Engineer: The target is Death-on-curing protein: MNKITYFDLADVIKYHDFIIEQTTGLPGIKDKGQLESVLYHIQNDNYYPTFEDKLTHLVYAIVEFHMFYDGNKRTSIIMGAYFLDINGLDGLTGTFIEEMENIVLWVAQGRIDKNFLLDIISSILEHEKLSDEIKLRLAMI

The starting minibinder is: MHILRIMLKVAEYWNFSPEEKYGILKFLLLNIKSEEFRRDFRRVARKSKGELKEIFERVLREHGNQ

This is the structural model for those sequences.
């Protein structure tokens, strides 16, 4: 398994604050400690053994734990794409950004659970697209 | 370079206005202080075209020495 490069809390806050400034959202972080805990725990291969597991939890946690007052969905996508890029997967970031816009909305609405999100992210990473199976499942949410 | 690349893709897919793109590039240049980032920023600016190039040039003219 290749060594995975991680980013830290300061990176997440910096890029969240940036996107809020550009989109006139409500600034601020509700739970800095919880975000720091998420970033620490994704590094534990016993809990998150694959890159896909780590990426899925990162995105899911930023969306569902509401650690920021605003911009959680967009921050999840940006930090997910950043995670891909710093790990040599820049070729996937365009597809990731494009496909995940609706996916994170549906996660926030409770229509996509974490296991389904893992399947979606795995499809993007393996096939550089949503598979026909994933598309059918999305039609039924 | 990583974040610059990501934010340009985000701007494309999320249909950011020219003024929003200016804000993105300004923020990145002012908040990432490494000489490597500044070199990469100028390199991408030189390779860019059209309206995006004009936005890069405006950011560099206004903030590129700091």
């Amino acid at each position: 398994m290749n060594k995975i490069t991680y980013f830290d809390l300061a990176d997440v806050i910096k890029y969240h604050d940036f996107i809020i400034e550009q989109t006139t959202g409500l600034p601020g972080i509700k739970d800095k400690g919880q975000l720091e805990s998420v970033l620490y725990h994704i590094q534990n291969d016993n809990y998150y053994p694959t890159f896909e597991d780590k990426l899925t939890h990162l995105v899911y946690a930023i969306v569902e734990f509401h650690m920021f007052y605003d911009g959680n969905k967009r921050t999840s996508i940006i930090m997910g794409a950043y995670f891909l890029d710093i790990n040599g997967l820049d070729g996937l970031t365009g597809t990731f950004i494009e496909e995940m816009e609706n996916i994170v909305l549906w996660v926030a609405q409770g229509r996509i659970d974490k296991n389904f999100l893992l399947d979606i992210i795995s499809s993007i990473l393996e096939h550089e697209k949503l598979s026909d199976e994933i598309k059918l499942r999305l039609a039924m949410i | 370079m990583h974040i610059l690349r990501i934010m340009l893709k985000v701007a494309e897919y999320w249909n950011f206005s020219p003024e929003e793109k200016y804000g993105i590039l300004k923020f990145l240049l002012l908040n990432i202080k490494s000489e490597e980032f500044r070199r990469d920023f100028r390199r991408v600016a030189r390779k860019s075209k059209g309206e995006l190039k004009e936005i890069f040039e405006r950011v560099l003219r206004e903030h590129g020495n700091q």

Analyst: Every structure and binding outcome here is a computed prediction, not a measurement.

Engineer: Does the binder substitution H2R sacrifice binding strength?

Analyst: Yes, predicted strength drops. In the binder's first helix, H2 rests against target Y82, D85 and I86 and hydrogen-bonds to D85. Arginine forms a salt bridge with D85 but leaves I86, and binder R5 loses its own bridge to D85. The arginines may compete, despite added packing elsewhere.

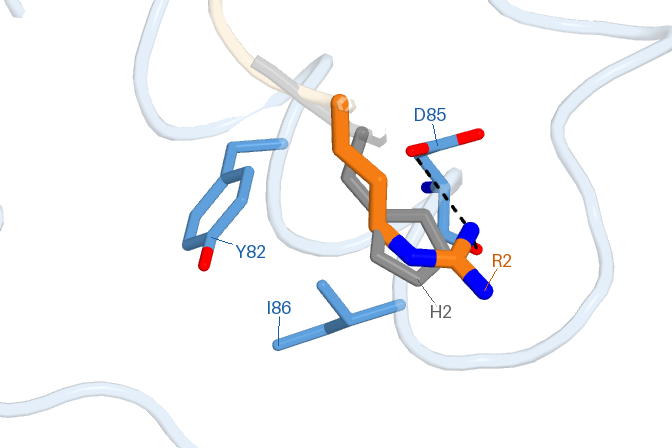
H2R beside target Y82, D85 and I86, with the old side chain gray, the new one orange and target residues blue. Throughout, dashed lines are the polar contacts of just the one model drawn; some don't hold up in repeat predictions, and the text doesn't count them.

Engineer: How does I3L look for binding?

Analyst: Poor; predicted binding deteriorates. Binder I3 sits against target Y15 and Y82. The leucine mutant cannot be placed reliably, so its contacts offer no explanation.

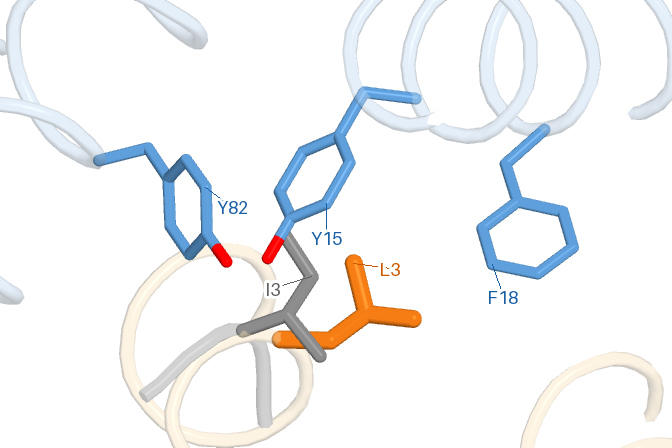
I3L with target Y15, F18 and Y82.

Engineer: Does I24Y weaken the interaction with the target?

Analyst: Yes, the modelled interaction weakens. I24, in the binder's second helix, meets target F18. Tyrosine may be too bulky there, though the mutant's placement is uncertain.

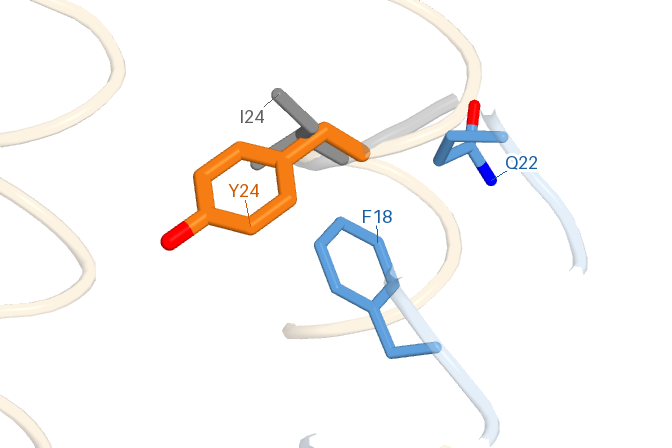
I24Y laid onto the earlier design's pose, with target F18 and Q22.

Engineer: Does I6F lose or gain affinity relative to the incumbent, our best design so far?

Analyst: It loses predicted affinity. Binder I6 nestles against target A81, Y82 and D85. No dependable pose emerges with phenylalanine, whose ring plausibly needs more room.

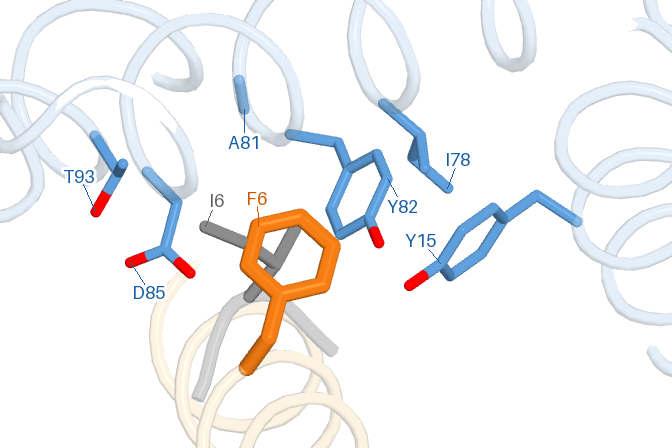
I6F with target residues including A81, Y82 and D85.

Engineer: Does I6H sacrifice binding strength?

Analyst: Yes, the predicted loss is large. The pose is again uncertain, but histidine would bring both a ring and polar atoms against target A81 and Y82, which may compound a poor fit.

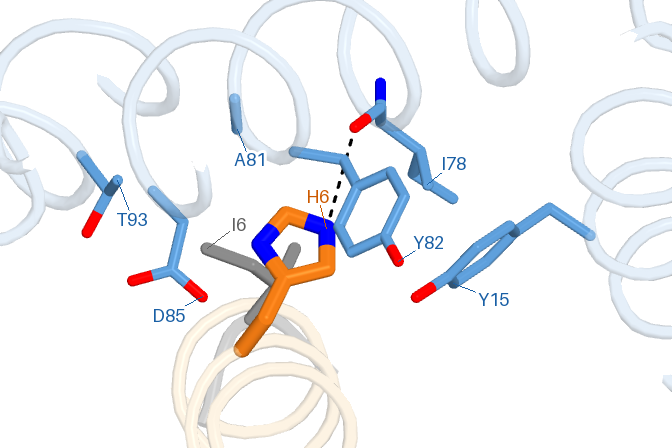
I6H amid target residues including A81, Y82 and D85.

Engineer: How does W14E look for binding?

Analyst: Poor; binding is expected to suffer. Binder W14 covers target R74, I77, I78 and I97. The mutant has no trustworthy pose; presumably any attraction between glutamate and R74 cannot replace a broad ring over those isoleucines.

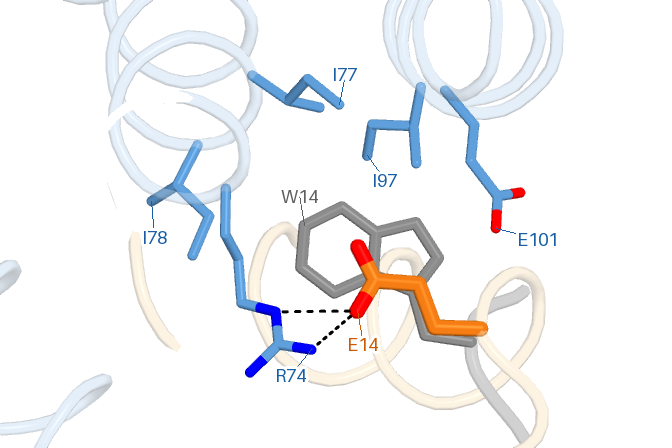
W14E with target R74, I77, I78, I97 and E101.

Engineer: Does M7I weaken the interaction?

Analyst: No, the computed interaction is essentially unaffected. Binder M7 touches target F18 and I78, while isoleucine keeps only F18, apparently enough hydrophobic contact. The starting design remains the incumbent.

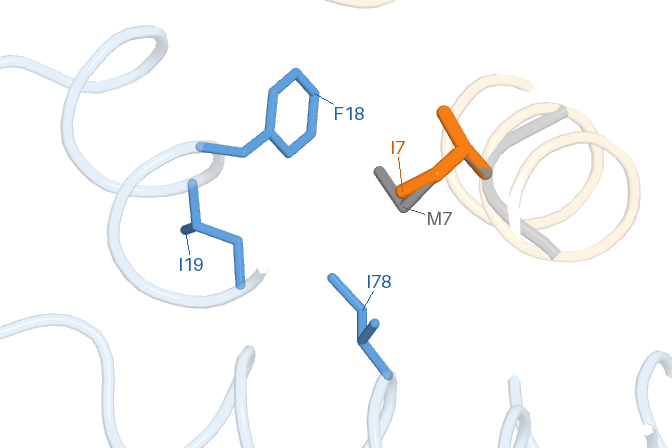
M7I with target F18, I19 and I78.

Engineer: Does K9S lose or gain affinity?

Analyst: Neither, by prediction. Binder K9 makes a salt bridge with target D90 and hydrogen-bonds to its backbone and to T93. Serine merely grazes target I97, while binder I3, I24 and F27 find new contacts. Those may compensate, or lysine's bonds may add little in competition with water. K9 stays.

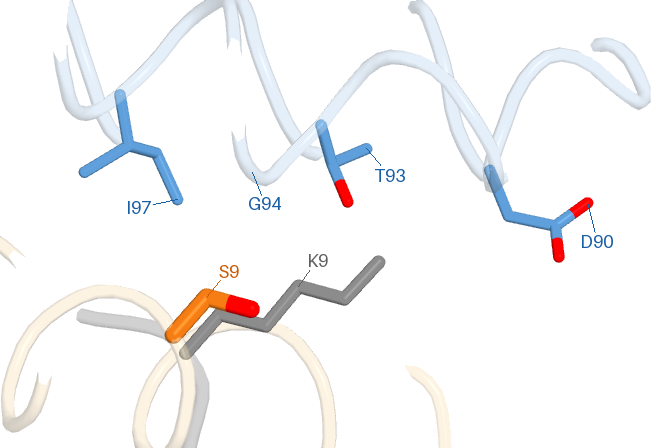
K9S with target D90, T93, G94 and I97.

Engineer: Does I6V sacrifice binding strength?

Analyst: No, predicted strength improves greatly. Valine, one carbon smaller, keeps target A81 and D85 and releases Y82. Together with the phenylalanine and histidine results, this suggests a tight space suited to a small nonpolar side chain. I6V is carried forward.

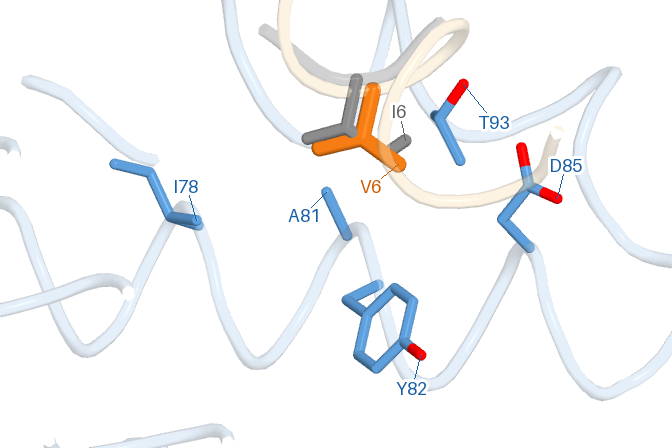
I6V with target residues including A81, Y82 and D85.

Engineer: How does H2R look on this new incumbent?

Analyst: Very poor; predicted binding deteriorates sharply. Arginine again bridges to target D85, this time keeping I86 and losing Y82. In both mutants it gives up part of histidine's packing, which the added charge apparently cannot repay.

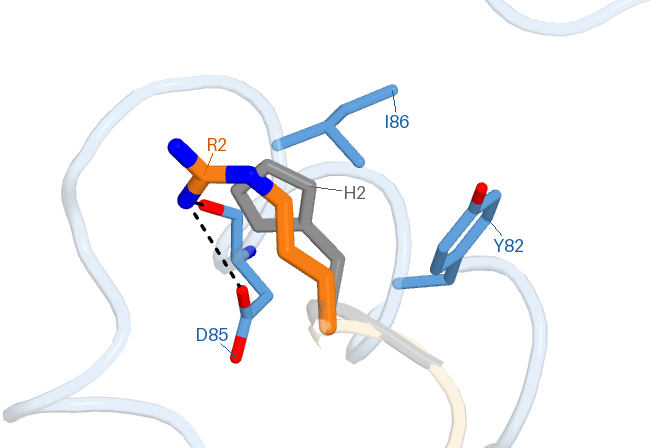
H2R with target Y82, D85 and I86.

Engineer: Does Y13R weaken the interaction?

Analyst: No, the modelled interaction tightens. Binder Y13 lies on target G94, I97 and E98. Arginine retains I97 and E98 and adds a salt bridge to E101, although binder K9 and W14 shed some packing. A long, positive side chain probably suits this acidic patch. Y13R joins I6V in the incumbent.

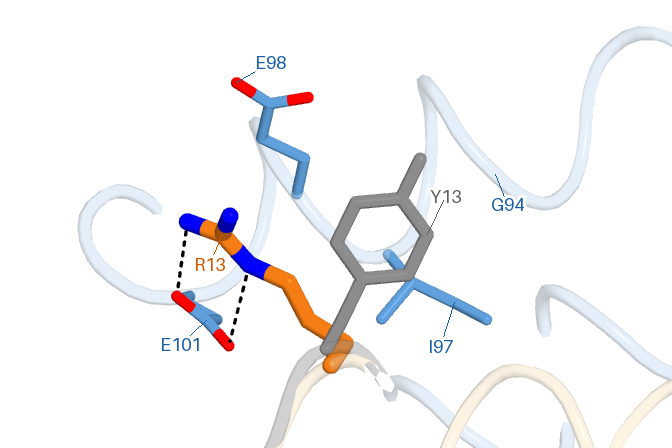
Y13R with target G94, I97, E98 and E101.

Engineer: Does E20N lose or gain affinity?

Analyst: It loses predicted affinity. At this position in the binder's second helix, glutamate and asparagine both only brush target Q22, so the contacts do not explain the loss.

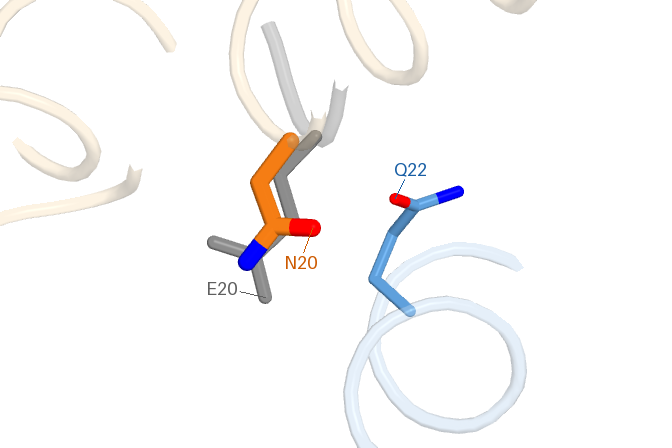
E20N with target Q22.

Engineer: Does H2Y sacrifice binding strength?

Analyst: Yes, computed strength falls. Tyrosine still lies against target Y82, D85 and I86, but lacks histidine's hydrogen bonds to the side chain and backbone of D85. Packing alone seems insufficient.

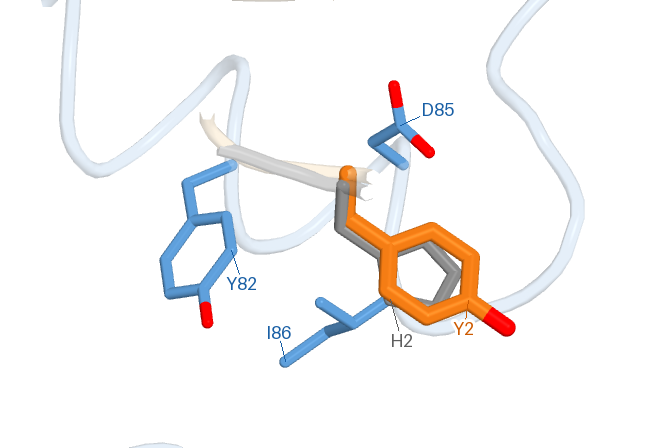
H2Y with target Y82, D85 and I86.

Engineer: How does I3W look for binding?

Analyst: Unremarkable, with predicted binding about the same. Tryptophan keeps target Y15 and Y82, reaches M79 and hydrogen-bonds to Y82. However, binder H2 loses its bond to the backbone of target D85, so gains and losses may cancel. The incumbent keeps I3.

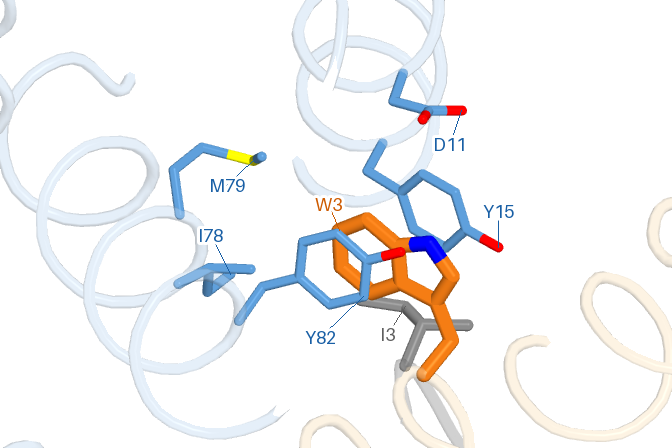
I3W with target residues including Y15, M79 and Y82.

Engineer: Does H2T weaken the interaction?

Analyst: Yes, the predicted interaction is far weaker. Threonine touches only target D85, giving up Y82, I86 and the hydrogen bonds. It is probably too short to do either of histidine's jobs.

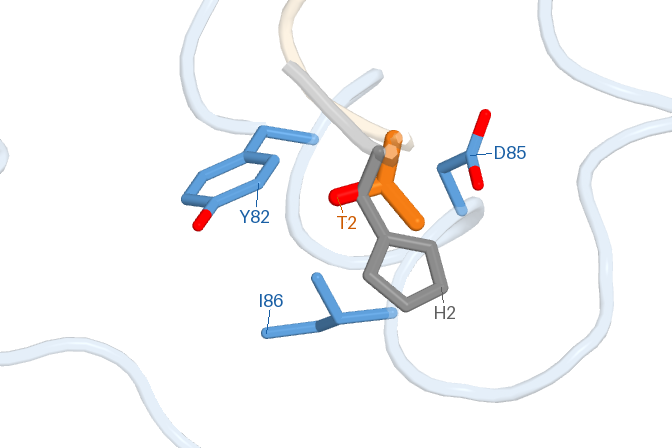
H2T with target Y82, D85 and I86.

Engineer: Does R5L lose or gain affinity?

Analyst: It loses a great deal of predicted affinity. Binder R5 forms salt bridges with target D85 and D90, whereas leucine makes no lasting contact. A new contact between binder V10 and target I78 apparently cannot replace that charge pairing.

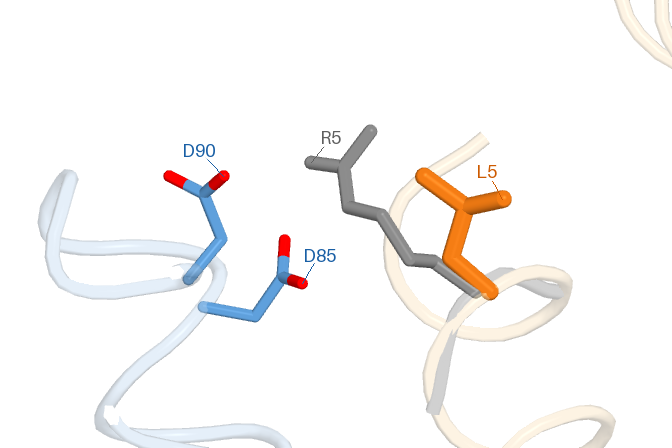
R5L with target D85 and D90.

Engineer: Does R5D sacrifice binding strength?

Analyst: Yes, modelled strength falls steeply. Aspartate removes the same bridges and puts a negative charge near target D85. Repulsion is likely, though the leucine result suggests that losing the bridges is already costly.

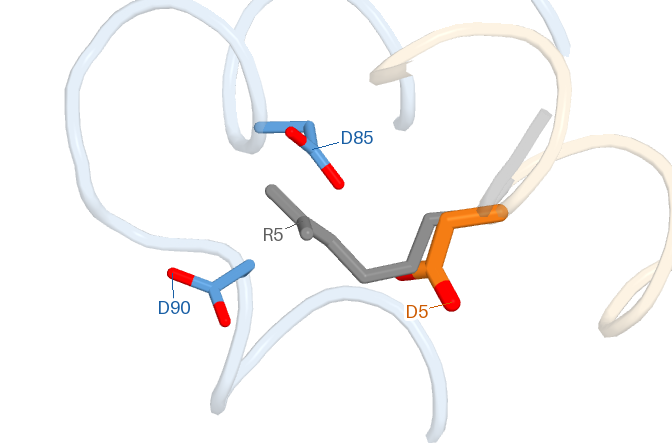
R5D with target D85 and D90.

Engineer: How does F27L look for binding?

Analyst: Promising: predicted binding improves. In the binder's second helix, F27 contacts target K14, Y15 and F18, while leucine meets F18, E21 and Q22. Binder L28 and N31 now also reach target F18, and binder I24 reaches target Q22. The smaller side chain may let the helix settle more snugly. F27L is kept.

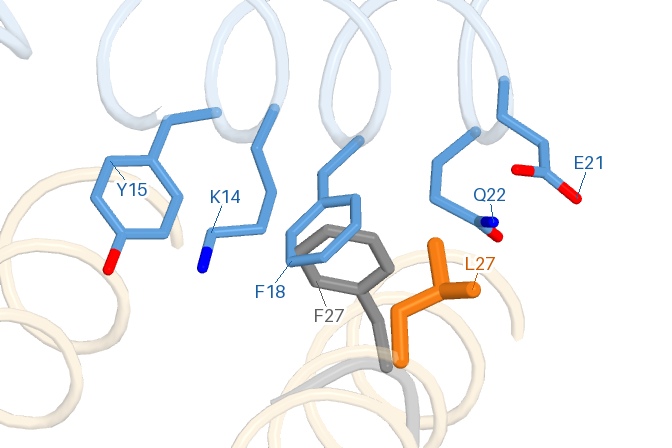
F27L with target K14, Y15, F18, E21 and Q22.

Engineer: Does K47E weaken the interaction?

Analyst: No, the predicted interaction is essentially unchanged. Neither side chain holds a contact with the target from this spot in the binder's third helix, which probably explains why reversing the charge matters little. K47 stays.

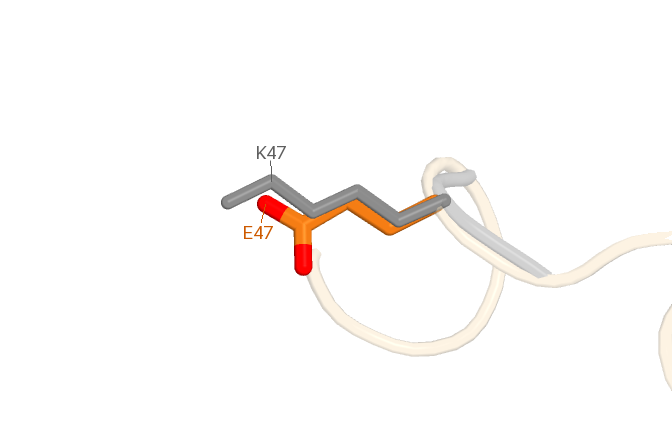
K47E, with no target residue close enough to be drawn.

Engineer: Which design is best overall?

Analyst: The I6V/Y13R/F27L mutant, which has a confidently modelled interface and is predicted to bind far better than the start: MHILRVMLKVAERWNFSPEEKYGILKLLLLNIKSEEFRRDFRRVARKSKGELKEIFERVLREHGNQ

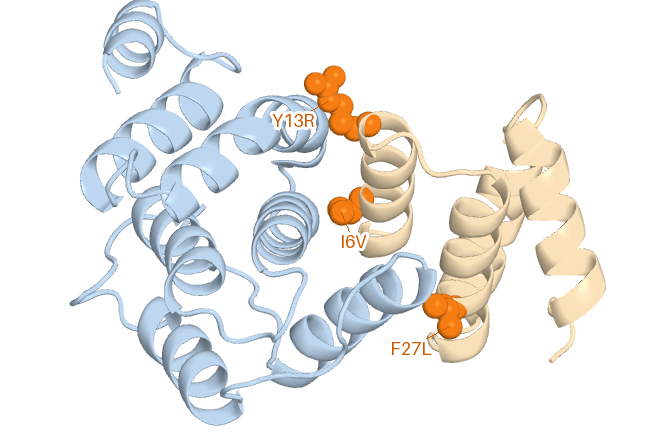
The whole final complex, with the target pale blue, the binder pale orange and the I6V/Y13R/F27L side chains as orange spheres.

Engineer: What does this target want from a binder?

Analyst: The predictions favor a first helix that pairs with the target's acidic residues while covering its hydrophobic ones. Histidine at binder position 2 combines packing with hydrogen bonds to target D85, and arginine at 5 bridges target D85 and D90. Position 6 does best with a small valine against target A81, and 14 with tryptophan over target I77 and I78. Arginine is favored at 13, beside target I97 and E98, although its bridge to E101 is absent from the final model. On the second helix, isoleucine at 24 and leucine at 27 suit the surface around target F18.

Binder positions 7, 9 and 47 tolerate the substitutions tried, and 3 accepts tryptophan but fares worse with leucine. The predictions disfavor rings at 6, tyrosine at 24, glutamate at 14, asparagine at 20, and every replacement tried for H2 or R5.